# Fitting a nanobody to a response regulator domain

How do you grip a surface where greasy side chains sit right beside charged ones? Covering the first is rewarding, but burying the second without a polar partner is costly. Our target, a response regulatory domain-containing protein from Ignavibacteria, poses this problem across a patch of loops and helices.

The target sequence: MKVLIADDNKNVRELIKKILLNAQMKVELLEAIDGEDAISIFQKKRPDLVLMDIVMTPIDGLVATRKIISMNPQAKIIIVSQYPEEEYKREAFACGAIEYFNKENLSAIPSIIKKYIQTQ

The starting nanobody: QVQLQESGGGLVQPGGSLRLSCAASGTTVRNRLLGWYRQAPGKERELVASILSDGRTIYAESVEGRFTISRDNVKNTLYLQMNSLKPEDTAMYYCRDPNDDSWGQGTQVTVSS

Every structure here is modelled, and every verdict on binding is a prediction drawn from those models, not a measurement. Numbering runs sequentially along each chain, without an antibody scheme. A script edits only the nanobody, always starting from the best design so far, the parent.

## Leu52Phe + Asp54Asn

In CDR2, the second binding loop, Leu52 rests against target Leu62 and Val63, and Asp54 against that same valine. How would the binder fare with Leu52Phe + Asp54Asn?

Likely worse than the parent. Phe52 reaches target Asp60, Leu62, Tyr88 and Glu91 but leaves Val63, which Asn54 still touches. The ring may fit awkwardly, though either edit could be responsible.

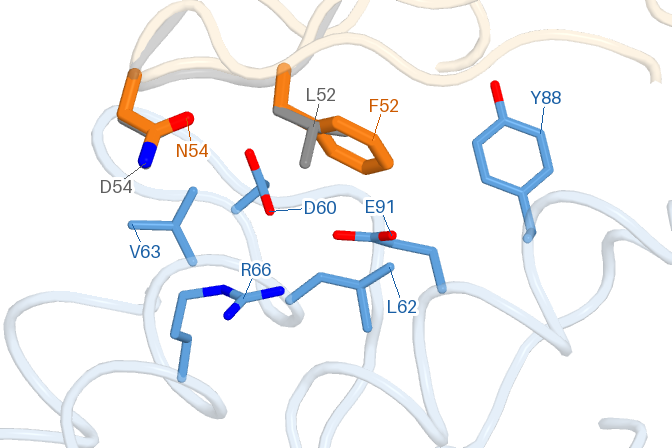
Leu52Phe + Asp54Asn, with old side chains gray, new ones orange, and target residues, including Leu62, Val63 and Tyr88, blue. Each close-up shows one of several predicted models, with close polar atoms joined by dashes; the discussion ignores those that don't recur across predictions.

## Leu33Ile + Asn99His

Leu33 in CDR1 meets target Asp60 and Tyr88, while Asn99 in CDR3 grazes target Val55. Does Leu33Ile + Asn99His bind more tightly or more loosely?

Neither: predicted affinity is about the same. His99 lies against target Val55 and hydrogen-bonds to Asp8, while Ile33 loses target Asp60. Gain and loss may cancel.

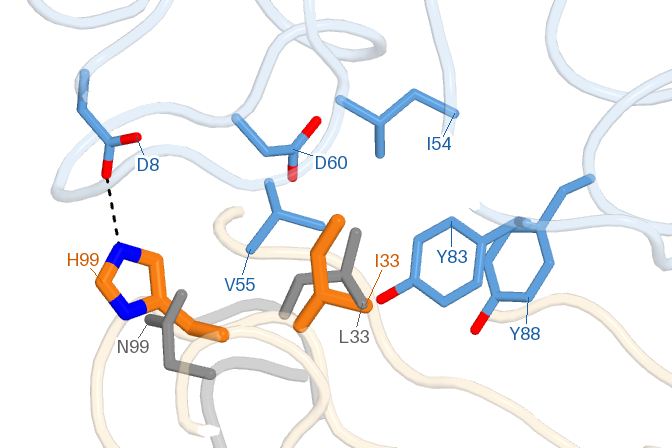
Leu33Ile + Asn99His near target Asp8, Val55, Asp60 and Tyr88.

## Leu33Ile

Does Leu33Ile alone damage the interface where the leucine meets target Asp60 and Tyr88?

No, binding is expected to hold, and the parent stays. Ile33 keeps both partners and adds target Ile54, while binder Leu52 loses target Val63. Either hydrophobic isomer seems to fit.

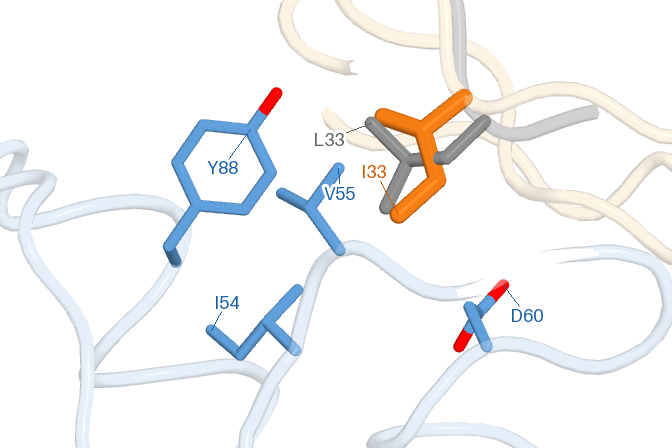
Leu33Ile beside target Ile54, Asp60 and Tyr88.

## Asp54Gln

Asp54 sits against target Val63. How would the longer, neutral side chain of Asp54Gln fare?

Far worse, by prediction. No reliable bound arrangement emerges, so contacts cannot explain the drop.

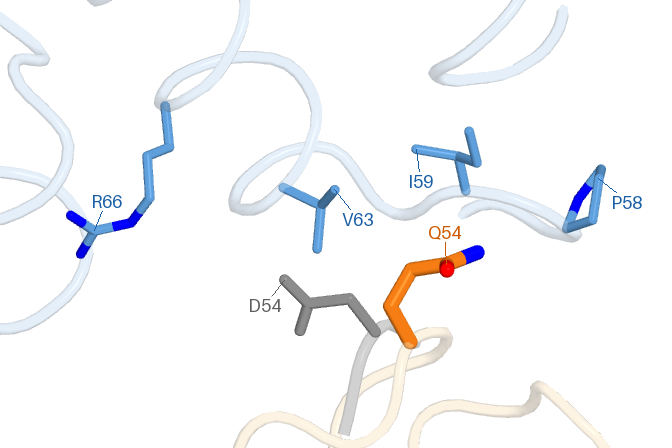
Asp54Gln near target Pro58, Val63 and Arg66.

## Ser53Gly + Pro98Leu

Ser53 in CDR2 nestles against target Ile59 and hydrogen-bonds with Asp60. Pro98 in CDR3 touches target Val55 and Tyr83, with a backbone hydrogen bond to the latter. Is Ser53Gly + Pro98Leu tighter or looser?

Much looser, the model predicts, and it cannot place the binder reliably. Losing serine's hydroxyl or proline's rigidity could each unsettle a loop.

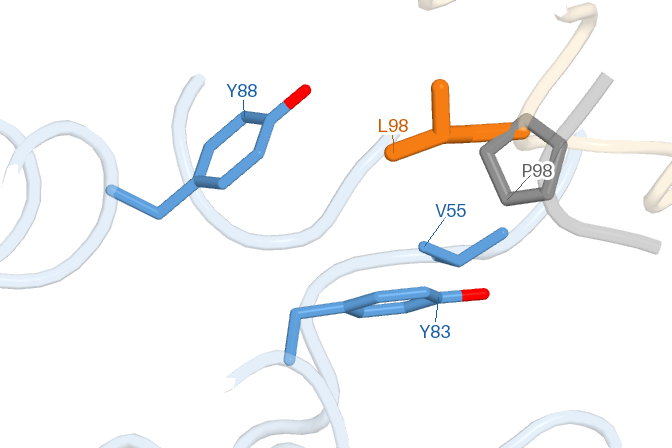
Pro98Leu beside target Val55, Tyr83 and Tyr88.

## Ser53Thr + Arg56Met

Ser53 bonds to target Asp60, while Arg56 in CDR2 forms a salt bridge with target Glu91, close to the like-charged Arg66. Does Ser53Thr + Arg56Met damage the interface?

Yes, predicted binding suffers badly, with no dependable complex. Methionine removes the repulsion but also the salt bridge, and threonine's extra methyl may crowd its neighbors.

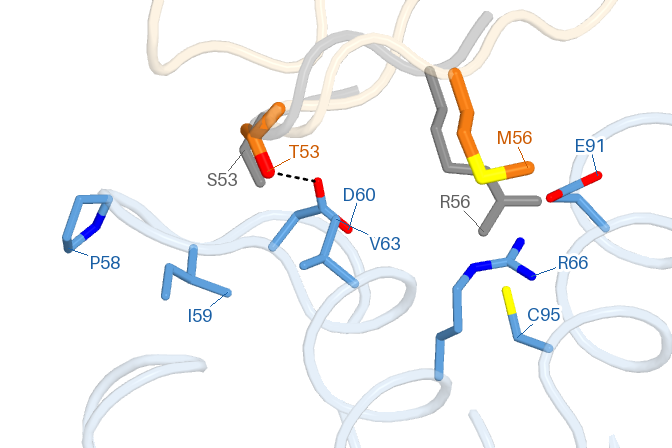
Ser53Thr + Arg56Met near target Asp60, Arg66 and Glu91.

## Asp54Thr + Asn99His

Asp54 contacts target Val63, and Asn99 brushes target Val55. How would Asp54Thr + Asn99His compare with the parent?

Likely far worse, with its placement uncertain. His99 is tolerated alongside Leu33Ile, so suspicion leans toward the branched threonine, without proof.

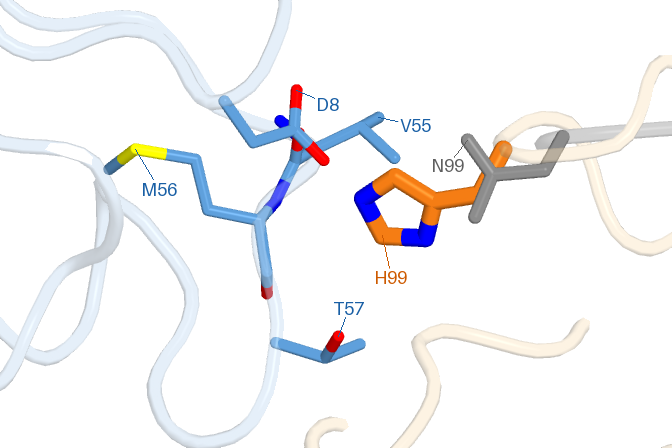
Asn99His, overlaid on the parent's pose, near target Asp8, Val55, Met56 and Thr57.

## Ile58Lys

Ile58 in CDR2 lies across target Glu87, Tyr88 and Glu91. Does Ile58Lys tighten or loosen binding?

It is predicted to loosen it sharply, leaving no trustworthy complex. Despite its acids, this helix apparently prefers a compact hydrophobic partner for its tyrosine ring and glutamate stems.

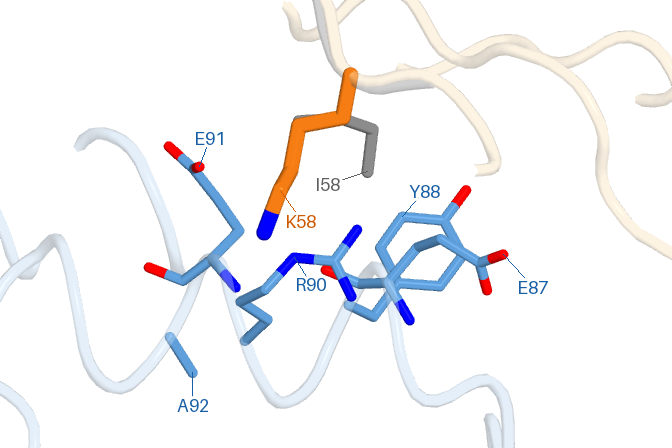
Ile58Lys, overlaid on the parent's pose, by target Glu87, Tyr88 and Glu91.

## Asn31Val + Tyr59Phe

Asn31 in CDR1 skims target Pro58, and Tyr59 in CDR2 skims target Glu87 and Arg90. Does Asn31Val + Tyr59Phe harm the interface?

Yes, modelled binding falls steeply, and no clear binding mode remains. Both edits remove polar groups, but such faint contacts do not explain the loss.

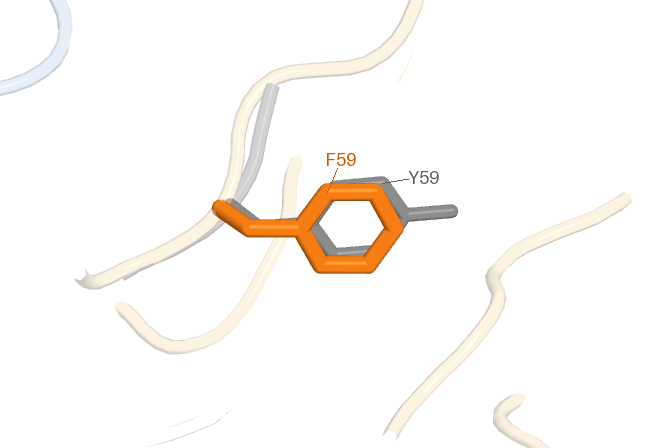
Tyr59Phe, with no target residue close enough to draw.

## Leu33Ala + Arg96Lys

Leu33 leans on target Asp60 and Tyr88, while Arg96 in CDR3 just reaches target Tyr83. How would Leu33Ala + Arg96Lys do?

Much worse in the prediction, which settles on no firm arrangement. Alanine may leave a hollow, or lysine may support CDR3 less well.

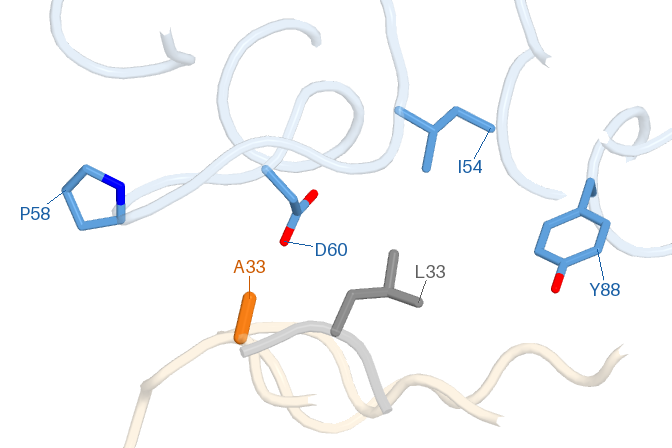
Leu33Ala near target Ile54, Asp60 and Tyr88.

## Ser53Ala + Tyr59Phe

Ser53 hydrogen-bonds to target Asp60, and Tyr59 lightly touches target Glu87 and Arg90. Is Ser53Ala + Tyr59Phe a tighter or looser binder?

Far looser, by prediction, with no credible placement. Each edit deletes a hydroxyl. Serine's has the clearer job, but Tyr59Phe is also part of an earlier steep loss.

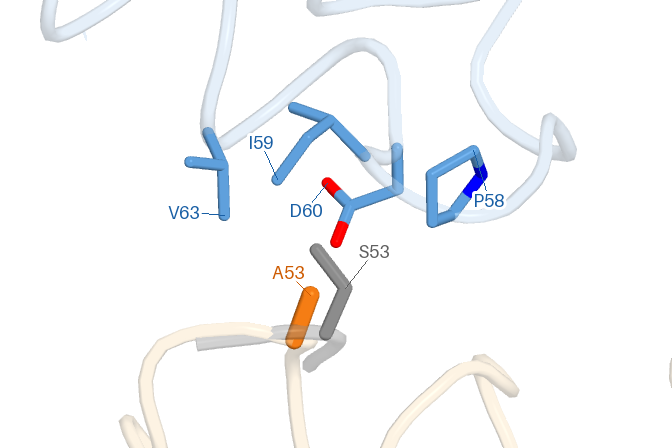
Ser53Ala beside target Ile59 and Asp60.

## Ser50Asp + Asn99His

Ser50 in CDR2 touches and hydrogen-bonds to target Tyr88, while Asn99 grazes target Val55. Does Ser50Asp + Asn99His damage the interface?

No, predicted binding improves, and this becomes the parent. Asp50 keeps the tyrosine bond, His99 spreads over target Val55, Met56 and Thr57, and binder Glu61 gains a backbone hydrogen bond to target Glu87. Some contacts lapse, including binder Tyr37's bond to target Glu85. A carboxylate may accept tyrosine's hydrogen bond better, and histidine offers more surface, but neither edit is isolated.

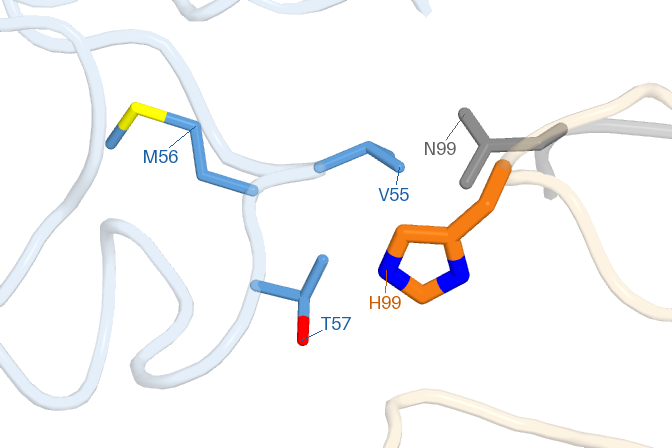
Asn99His beside target Val55, Met56 and Thr57.

## Tyr59Lys

Tyr59 now brushes only target Glu87. How would the binder fare with Tyr59Lys?

Likely better, and the edit is carried forward. Lys59 scarcely reaches that glutamate either, so direct contacts do not explain the gain. Longer-range attraction to the acidic helix might.

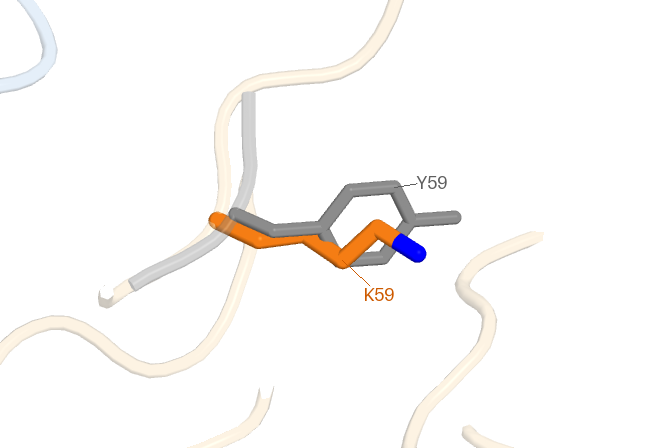
Tyr59Lys, with no target residue near enough to show.

## Asp54Leu + Pro98Ile

Asp54 rests on target Val63, and Pro98 on target Val55. Is Asp54Leu + Pro98Ile tighter or looser?

Much looser, as computed. Leu54 adds target Ile59 and Ile98 adds target Tyr83, but binder Leu47 and Leu52 lose target Tyr88 and Leu62, respectively. Replacing proline may reshape CDR3 and shift the wider fit.

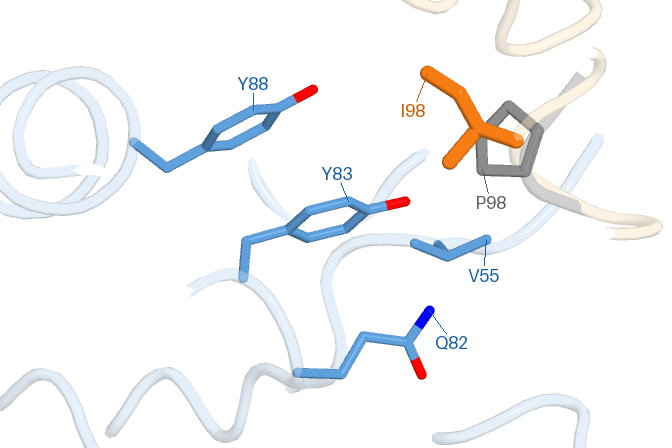
Pro98Ile near target Val55, Gln82 and Tyr83.

## Asp54Leu

Does Asp54Leu alone, replacing the acid beside target Val63, hurt the interface?

No, predicted binding holds, though the edit is not kept. Leu54 again touches target Ile59 and Val63. This points to Pro98Ile, alone or in combination, as the source of the preceding loss.

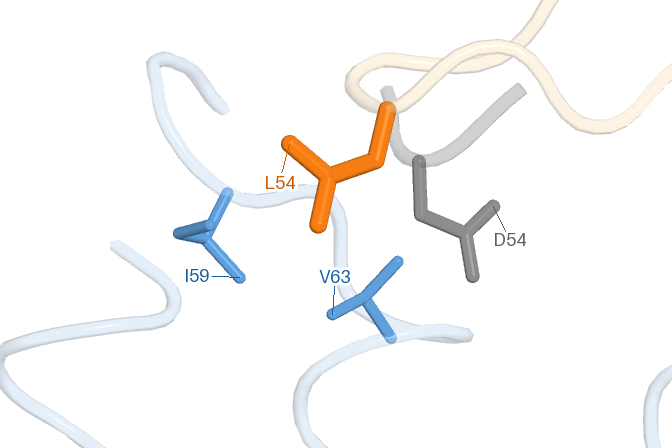
Asp54Leu beside target Ile59 and Val63.

## Leu52Gln + His99Leu

In this parent, Leu52 contacts target Asp60 and Leu62, and His99 contacts target Val55. How would Leu52Gln + His99Leu fare?

Likely far worse, with no convincing complex. Glutamine may be too polar for its spot, or histidine's ring may be missed.

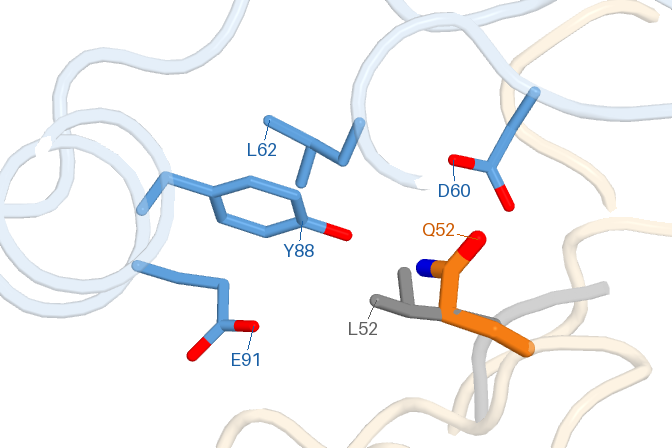
Leu52Gln, overlaid on the parent's pose, near target Asp60, Leu62 and Tyr88.

## Leu52Arg + Arg96Thr

Leu52 meets target Asp60 and Leu62, while Arg96 skims target Gln82 and Tyr83. Does Leu52Arg + Arg96Thr tighten or loosen the grip?

The predicted grip is far looser, even though Arg52 keeps target Leu62 and forms a salt bridge with Glu91. Thr96 makes no lasting contact. Burying a charge may cost more than the bridge repays, or Arg96 may help shape its loop.

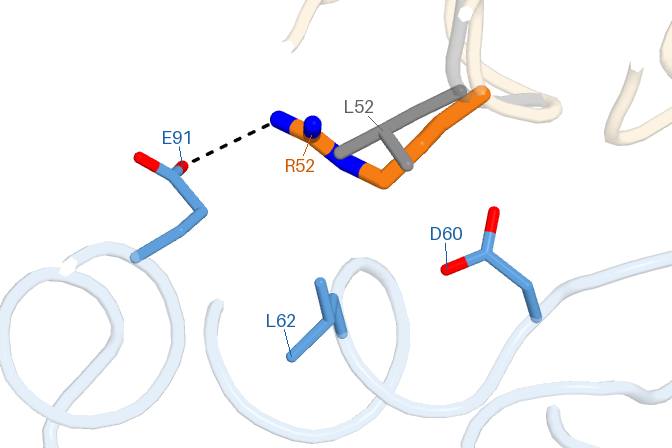
Leu52Arg beside target Asp60, Leu62 and Glu91.

## Leu33Ile + Asp54Gln

Leu33 now only grazes target Ile54, Asp60, Tyr83 and Tyr88, and Asp54 touches target Val63. Does Leu33Ile + Asp54Gln damage the interface?

No, binding is predicted to benefit, making this the parent. Ile33 settles against target Ile54, Val55 and Asp60. Gln54 keeps target Val63 and hydrogen-bonds to the backbone of target Pro58, while binder Asn31 engages target Thr57 and Pro58.

On the starting design, Leu33Ile alone is neutral and Asp54Gln alone far worse. Their pairing, or the intervening edits, may let glutamine's amide reach its partner.

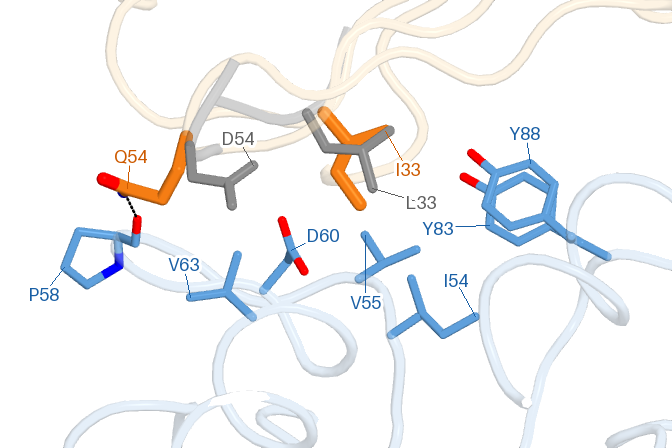
Leu33Ile + Asp54Gln near target Ile54, Val55, Pro58, Asp60 and Val63.

## Ser53His

Ser53 still fits against target Ile59 and bonds with Asp60 through both side chain and backbone. How would Ser53His fare?

Far worse, by prediction. His53 keeps its backbone bond to target Asp60 and gains a bond to Pro58, but serine's side-chain bonds vanish, and binder Asn31 lets go of target Thr57 and Pro58. The ring is probably too bulky.

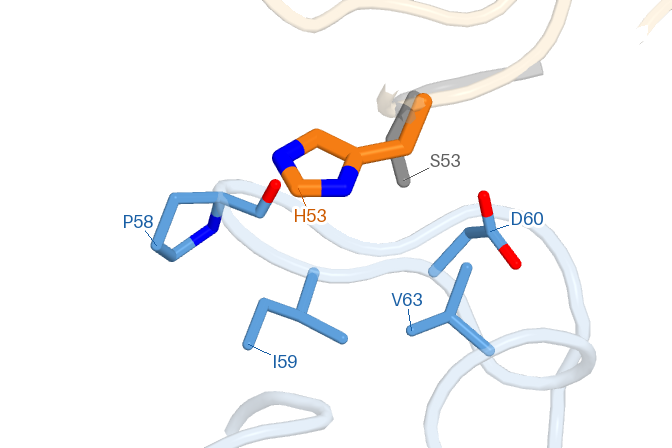
Ser53His beside target Pro58, Ile59 and Asp60.

## Leu33Ile + Ser50Asp + Asp54Gln + Tyr59Lys + Asn99His

The best design carries these five edits: QVQLQESGGGLVQPGGSLRLSCAASGTTVRNRILGWYRQAPGKERELVADILSQGRTIKAESVEGRFTISRDNVKNTLYLQMNSLKPEDTAMYYCRDPHDDSWGQGTQVTVSS

It is predicted to bind far better than the start, with a confidently modelled interface.

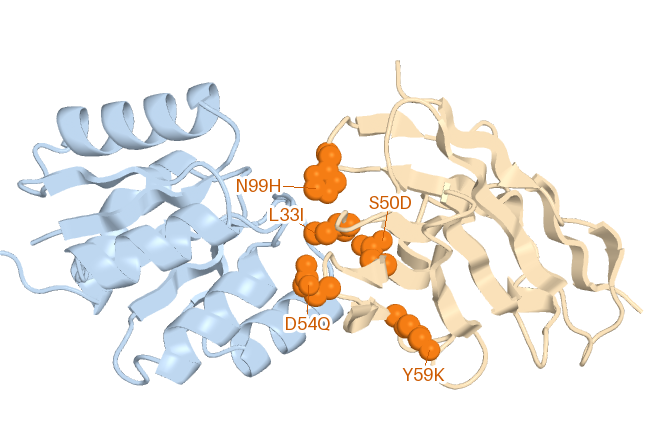
The final complex, with the target pale blue, the binder pale orange, and side chains that differ from the start as orange spheres.

## What this target wants

The predictions favor an interface centered on the binder's CDR2. Ser53 offers a small hydroxyl to target Asp60, and every variant replacing it fares far worse. Hydrophobic Leu47, Leu52 and Ile58 surround target Tyr88, with Asp50 as its hydrogen-bond partner. Arg56 pairs with target Glu91, and Lys59 adds positive charge at the rim.

Along the target loop from Ile54 to Asp60, the models favor a branched hydrophobic side chain at binder position 33, rigid proline at 98 and histidine at 99. Glutamine at 54 can bond to that loop's backbone, but is favored only in company with other edits.

The predictions argue against lysine at binder position 58 and bulk at 53. Less directly, since these come from paired edits, they discourage polar or charged residues at 52, alanine at 33, and replacing Arg96 or Pro98. Added positive charge seems to suit the edge of this site, where it displaces no hydrophobic packing.